# Substitutions in a minibinder against a small CPxCG-related zinc finger protein

The target is a bacterial small CPxCG-related zinc finger protein.

Target sequence: MKSQECPRCSNTTRLAKRTFSDQALAALVVWKDLSEKLIDEPICEDCYEELRDVLIERIEDVKAVEPRQFNRAS

Starting binder: SLDELKAFFDELIAIVDKEGDFDKADKLHAEKIKEYPDEVRKMRLENVETIKGLTAGMSKDDKKDMWKVFFKKLYKKLKEWVKANGH

The structures and binding effects described here are plausible, but all are computed predictions rather than measurements.

## Step 1: G53I and K76R

From what the model says, G53I with K76R likely enhances binding. In binder helix 3, I53 keeps glycine's backbone hydrogen bond to target S21 and adds packing against target Q23. In helix 4, R76 forms a salt bridge with target E57, where lysine had no stable contact. Binder E49 also pairs with target K63, while binder D62 loses its hydrogen bond to target Y48.

Either substitution could supply the gain. Both carry forward into the parent, the best design so far, on which the next step is built and against which it is judged.

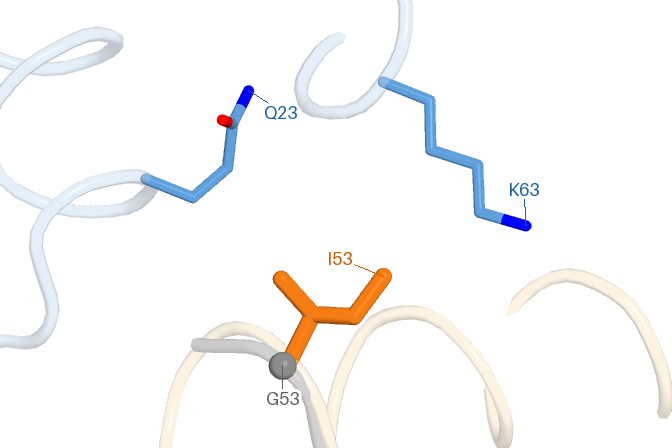
G53I with target Q23 and K63, showing the old side chain in gray, the new one in orange and target residues in blue. The close-ups each come from a single predicted structure, whose polar contacts are dashed; the text goes by what most predictions agree on, which may be fewer bonds.

## Step 2: M66I and F70R

What M66I with F70R does to predicted binding is weaken it severely. In the parent's helix 4, M66 rests against target R52 and I56, and F70 against target I59. The variant cannot be placed reliably on the target, so its contacts are unknown. A charge beside a hydrophobic patch could be costly, but this pair cannot assign blame. The parent stays.

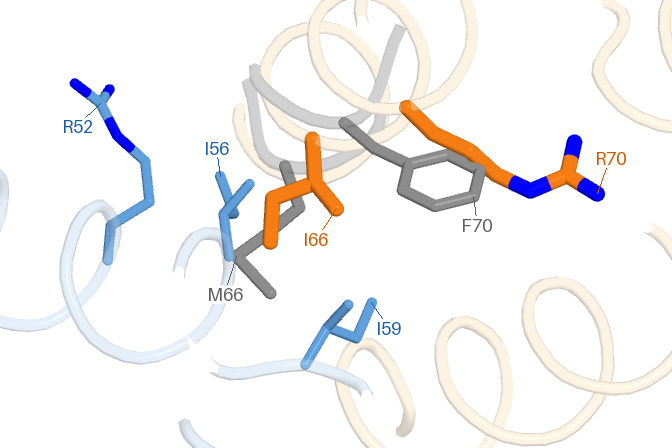
M66I and F70R with target R52, I56 and I59.

## Step 3: M66I

Here M66I is assessed alone, and its computed binding is far weaker than the parent's. Isoleucine still touches target R52 and I56, so the contacts do not explain the drop. Perhaps flexible methionine fits a space that a side chain branched near the backbone cannot. This substitution could be enough to account for step 2, and M66 is kept.

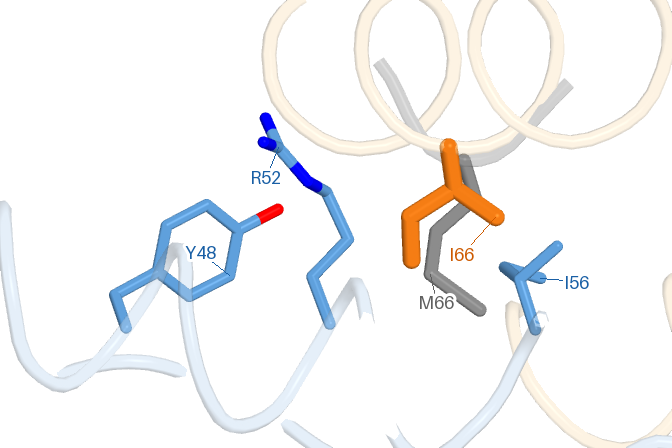
M66I with target Y48, R52 and I56.

## Step 4: N47I and F70N

The N47I and F70N variant roughly keeps its predicted affinity. Binder position 47, in helix 3, stays against target I59, while position 70 shifts from target I59 to I56. Binder K73 now reaches target I59, and binder E46 pairs with target K63. These contacts, or the more hydrophobic I47, may compensate for the missing ring. Neither substitution is adopted.

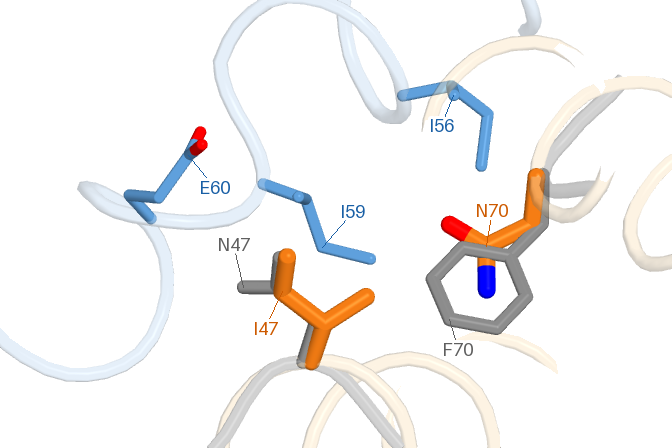
N47I and F70N with target I56, I59 and E60.

## Step 5: A56G and D65L

In the model, the A56G and D65L variant seems to bind less strongly than the parent. Binder loop position 56 only grazes target S21 either way. In helix 4, D65 is marginally in touch with target Y48 and R52, whereas leucine settles against R52. Binder D62 trades its salt bridge with target R18 for a hydrogen bond to target Y48. A looser loop or the loss of negative charge near the arginines might outweigh the added packing. The pair is dropped.

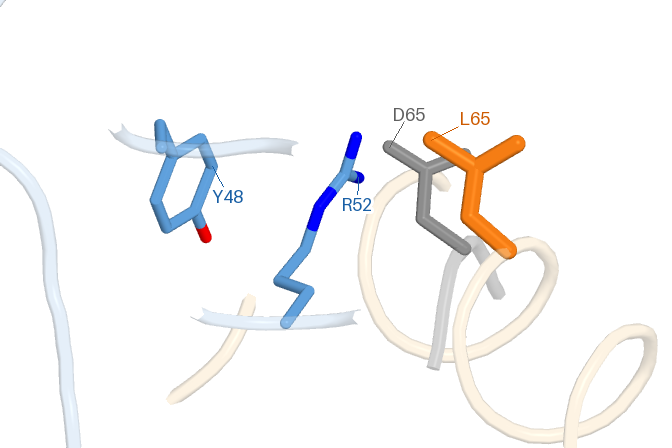
D65L with target Y48 and R52.

## Step 6: D10E and V69S

Introduce D10E and V69S and you get no real shift in predicted binding. Binder position 10, in helix 1, has no lasting target contact with either side chain. In helix 4, S69 keeps valine's contact with target I56 but loses R52. Binder D65 gains a salt bridge to that arginine, possibly compensating, and binder D62 again switches from target R18 to Y48. The parent is unchanged.

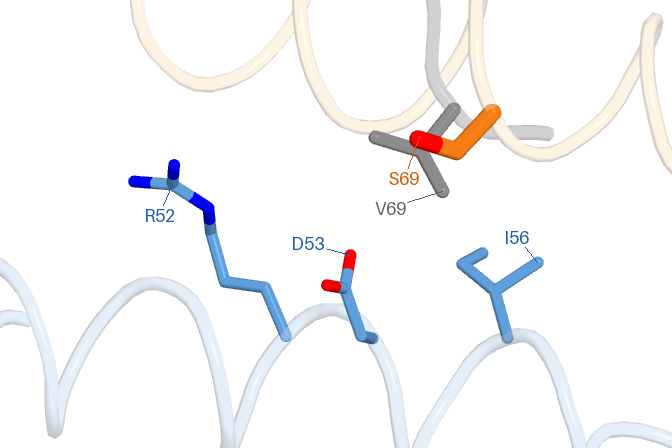
V69S with target R52, D53 and I56.

## Step 7: M58I and D62S

According to the model, M58I with D62S likely has little effect on binding. In the binder's loop, I58 retains the contact with target F20 and adds S21. In helix 4, S62 replaces the salt bridge to target R18 with a hydrogen bond to the target T19 backbone. Binder N47 and M66 lose contact with target I59 and I56, respectively. Gains and losses may cancel, and neither substitution carries forward.

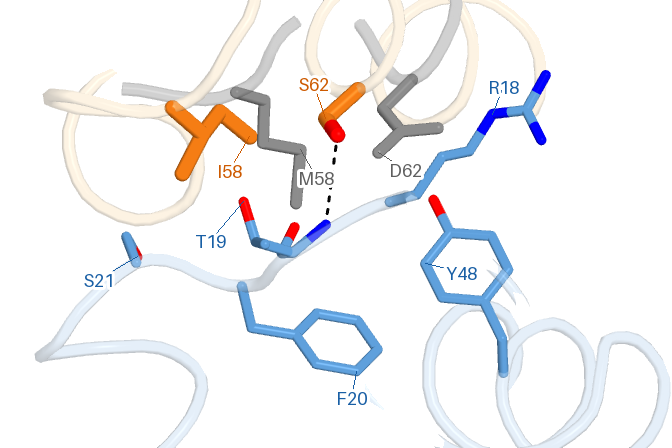
M58I and D62S with target R18, T19, F20, S21 and Y48.

## Step 8: N47Y and T50I

What N47Y with T50I does to computed binding is leave it about as it is. Both helix 3 positions keep their old partners and reach further, Y47 to target E60 and I50 to target K63. However, binder L54 leaves target I59, and binder K73 picks up that residue while losing its hydrogen bond to the target I56 backbone. Larger side chains seem to rearrange this interface without a net benefit, so the parent stays.

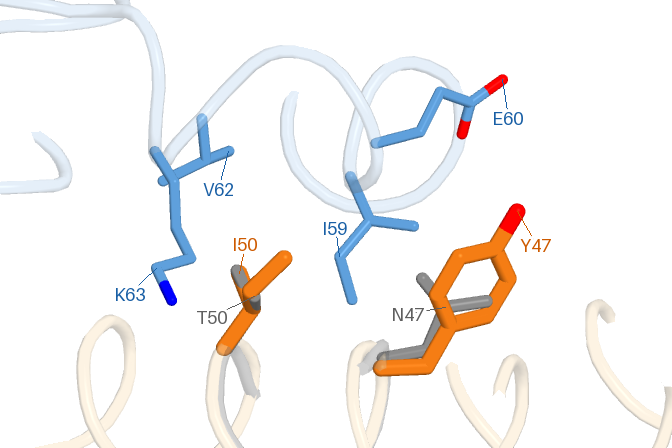
T50I and N47Y with target I59, E60, V62 and K63.

## Step 9: R44N and N47Y

For the R44N and N47Y variant, predicted binding is stronger than the parent's. Y47 again spans target I59 and E60, where asparagine touched only I59. Binder position 44, also in helix 3, makes no persistent target contact before or after. Binder L54 and K73 shift as in step 8, K73 also loses its salt bridge to target E60, and binder E46 gains one to target K63.

Tyrosine's broader surface may help, but it brought no gain alongside T50I, so an indirect effect of R44N is also possible. This variant becomes the parent.

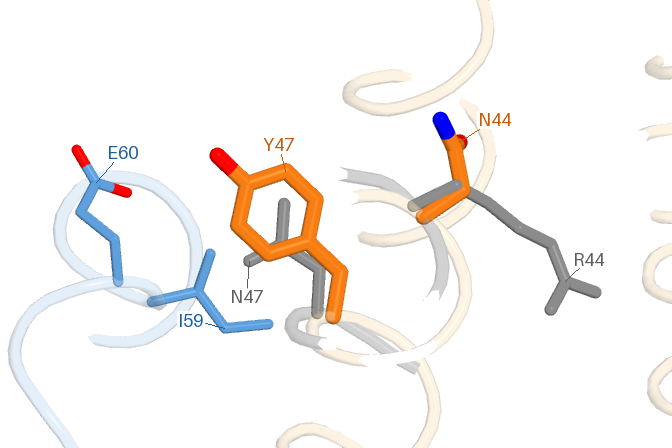
N47Y and R44N with target I59 and E60.

## Step 10: T50Q and K73N

The T50Q and K73N variant loses predicted affinity. In helix 3, Q50 holds on to target I59 but gives up V62. In helix 4, N73 holds on to target I56 but gives up I59. Binder E49 also loses its salt bridge to target K63. Thinner coverage of the hydrophobic patch is a plausible cause, even though binder L54 regains target I59 and binder K77 pairs with target E60. Both substitutions are discarded.

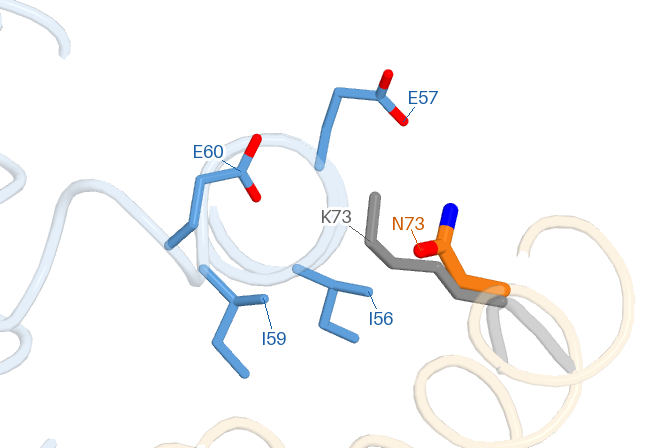
K73N with target I56, E57, I59 and E60.

## Step 11: D62P

The D62P variant seems, as modelled, to bind about as strongly as the parent. Proline gives up the salt bridge to target R18 and only brushes target Y48, while binder M58 comes away from target F20. That salt bridge therefore looks dispensable. Proline is probably tolerated because it sits near the start of helix 4, where it disturbs backbone hydrogen bonding least. The parent keeps D62.

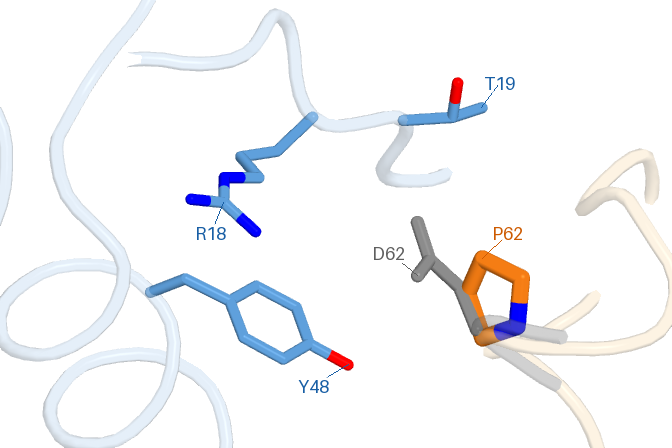
D62P with target R18, T19 and Y48.

## Step 12: F70W

Introduce F70W and you get a steep decline in predicted binding. The parent's phenylalanine lies against target I59, but the tryptophan variant yields no trustworthy bound arrangement to inspect. The larger ring may be too bulky for the site, despite being aromatic too. F70 remains.

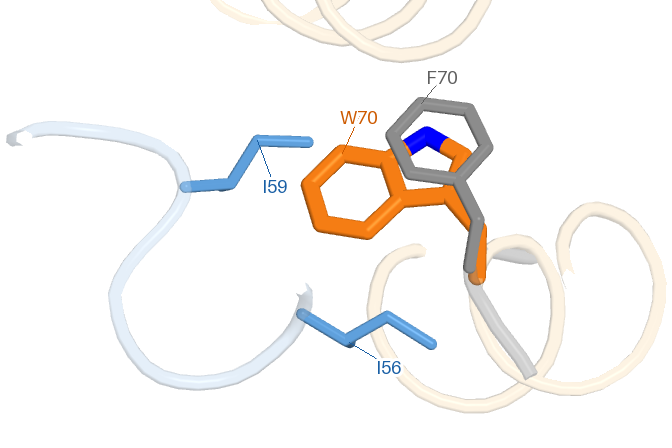
F70W with target I56 and I59.

## Step 13: K73H

From what the model says, K73H likely enhances binding. The parent's lysine lies against target I56 and I59. Histidine instead packs against target I56 and E57 and hydrogen bonds to the I56 backbone. A compact ring with polar nitrogens appears to suit this border between hydrophobic and polar surface. As the only substitution, K73H earns the credit, and it joins the parent.

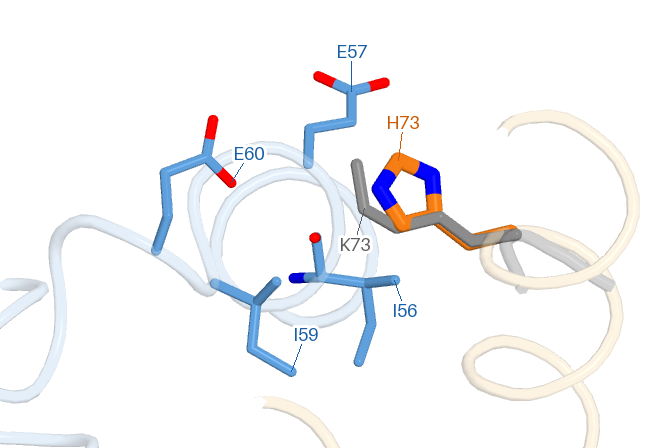
K73H with target I56, E57, I59 and E60.

## Step 14: L54S and D65S

What L54S with D65S does to modelled binding is weaken it. In helix 3, S54 preserves the backbone hydrogen bond to target S21 but loses leucine's packing against target A24, L55 and V62. In this parent, D65 hydrogen bonds to target Y48 and both packs and forms a salt bridge with target R52, whereas serine offers only a hydrogen bond to R52. Lost hydrophobic packing, lost charge pairing or both could be responsible, and new contacts from binder T50 and I53 to target K63 do not rescue the variant. The parent stays.

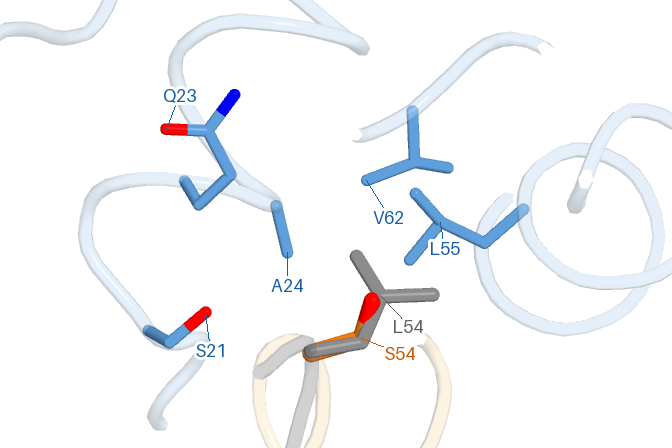
L54S with target S21, Q23, A24, L55 and V62.

## Step 15: E49K and F70I

With E49K and F70I, computed binding is far weaker than the parent's. The charge reversal in helix 3 removes the salt bridge to target K63 and may repel that lysine. Binder position 70 moves from target I59 to I56. Binder D65 loses its polar links to target Y48 and R52, and binder H73 its hydrogen bond to target I56. The damage cannot be pinned on one substitution, and both are dropped.

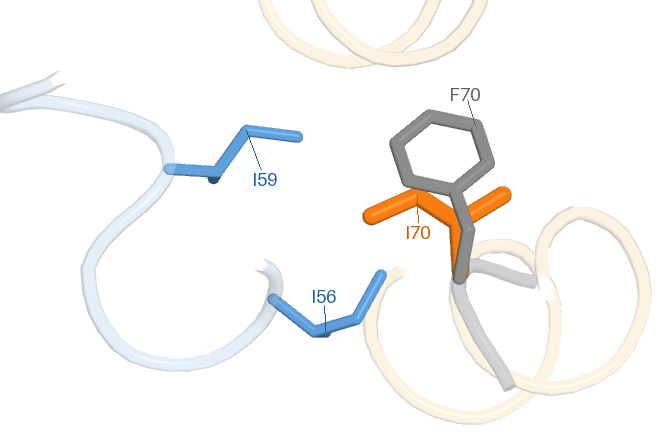
F70I with target I56 and I59.

## Step 16: Y47N and V69S

The Y47N and V69S variant is predicted to keep about the same affinity. N47 leaves target I59 but still touches target E60 and now hydrogen bonds to it. S69 merely skims target D53 and I56, where valine packed against R52 and I56. Binder I51 and L54 close in on target I59, which may make up for these losses and for binder H73 losing its hydrogen bond. Neither Y47 nor V69 looks essential, though the parent retains both.

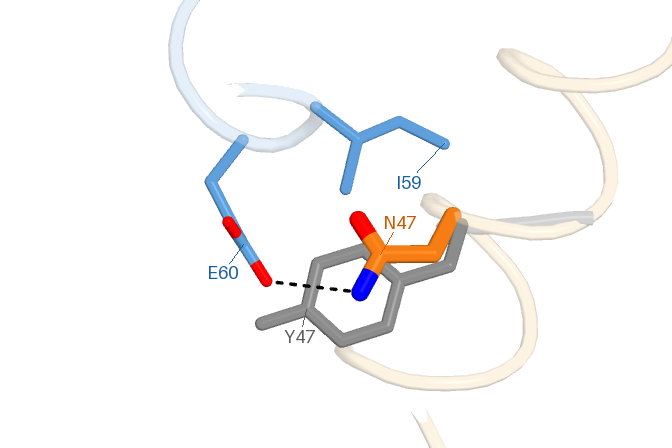
Y47N with target I59 and E60.

## Step 17: T55Q and H73F

It seems from the prediction that the T55Q and H73F variant binds about as strongly as the parent. Binder position 55, in helix 3, has no stable target contact in either form. F73 gives up the hydrogen bond to target I56 and the contact with target E57, lying against I56 and I59 instead. Hydrophobic packing may stand in for histidine's polar interaction. The parent is unchanged.

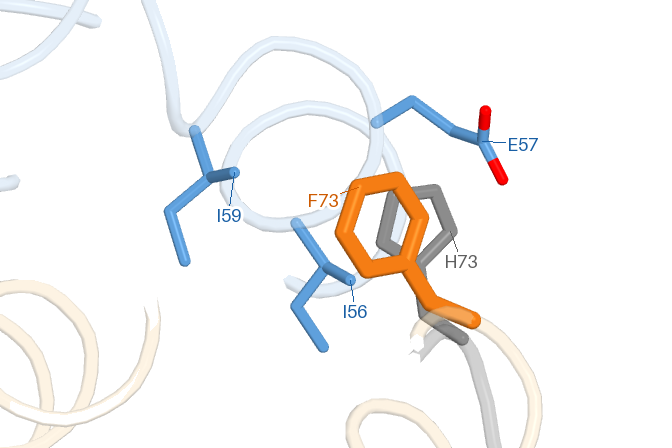
H73F with target I56, E57 and I59.

## Step 18: A56S and F70W

Introduce A56S and F70W and you get a large decline in predicted binding. In the loop, S56 grazes target S21 just as alanine does. W70 still meets target I59, but binder H73 loses its hydrogen bond to target I56. Given step 12, tryptophan is the likely cause, perhaps by crowding its neighbours. Neither substitution is kept.

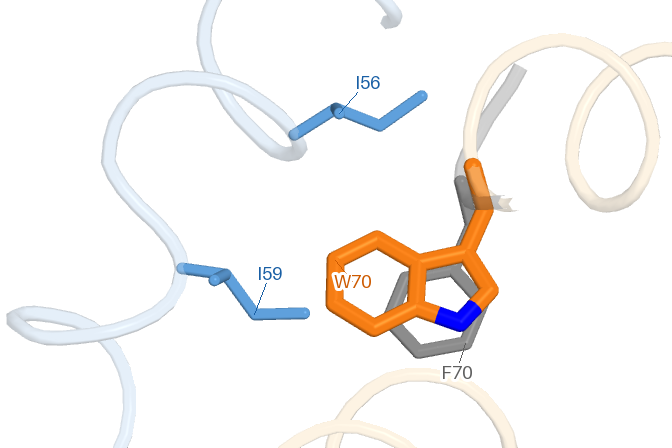
F70W with target I56 and I59.

## The final design

The best design overall is the parent from step 13, carrying R44N, N47Y, G53I, K73H and K76R. It is predicted to bind far better than the start, and its interface is modelled with confidence.

Final sequence: SLDELKAFFDELIAIVDKEGDFDKADKLHAEKIKEYPDEVRKMNLEYVETIKILTAGMSKDDKKDMWKVFFKHLYRKLKEWVKANGH

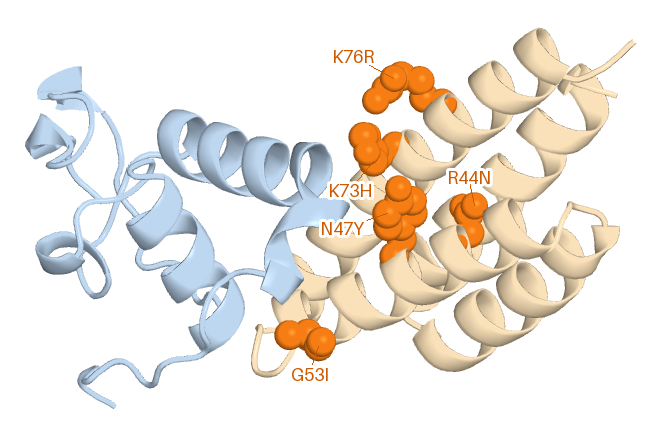
The whole final complex, with the target in pale blue, the binder in pale orange and side chains that differ from the start as orange spheres.

## What this target wants from a binder

The predictions favor hydrophobic coverage of target L55, I56, I59 and V62 by binder helices 3 and 4. The clearest preferences are for flexible methionine at binder position 66, against target R52, and phenylalanine at 70, against target I59, although asparagine at 70 is tolerated alongside N47I. Binder T50, I53 and L54 extend the packing, and the backbones of the last two bond to target S21, but the evidence for these side chains comes from paired substitutions.

Around that core, the predictions favor a ring at binder position 73: histidine improves on lysine, and phenylalanine does about as well alongside T55Q. Acidic residues at binder 49 and 65 appear to suit target K63 and R52. Binder positions 47, 58, 62 and 69 are more forgiving.

The substitutions to avoid most clearly are M66I and F70W, each of which sharply lowers predicted binding on its own despite looking conservative. The pairs E49K with F70I, L54S with D65S, T50Q with K73N, and A56G with D65L are also disfavored. In the core, side-chain shape appears to matter as well as hydrophobicity.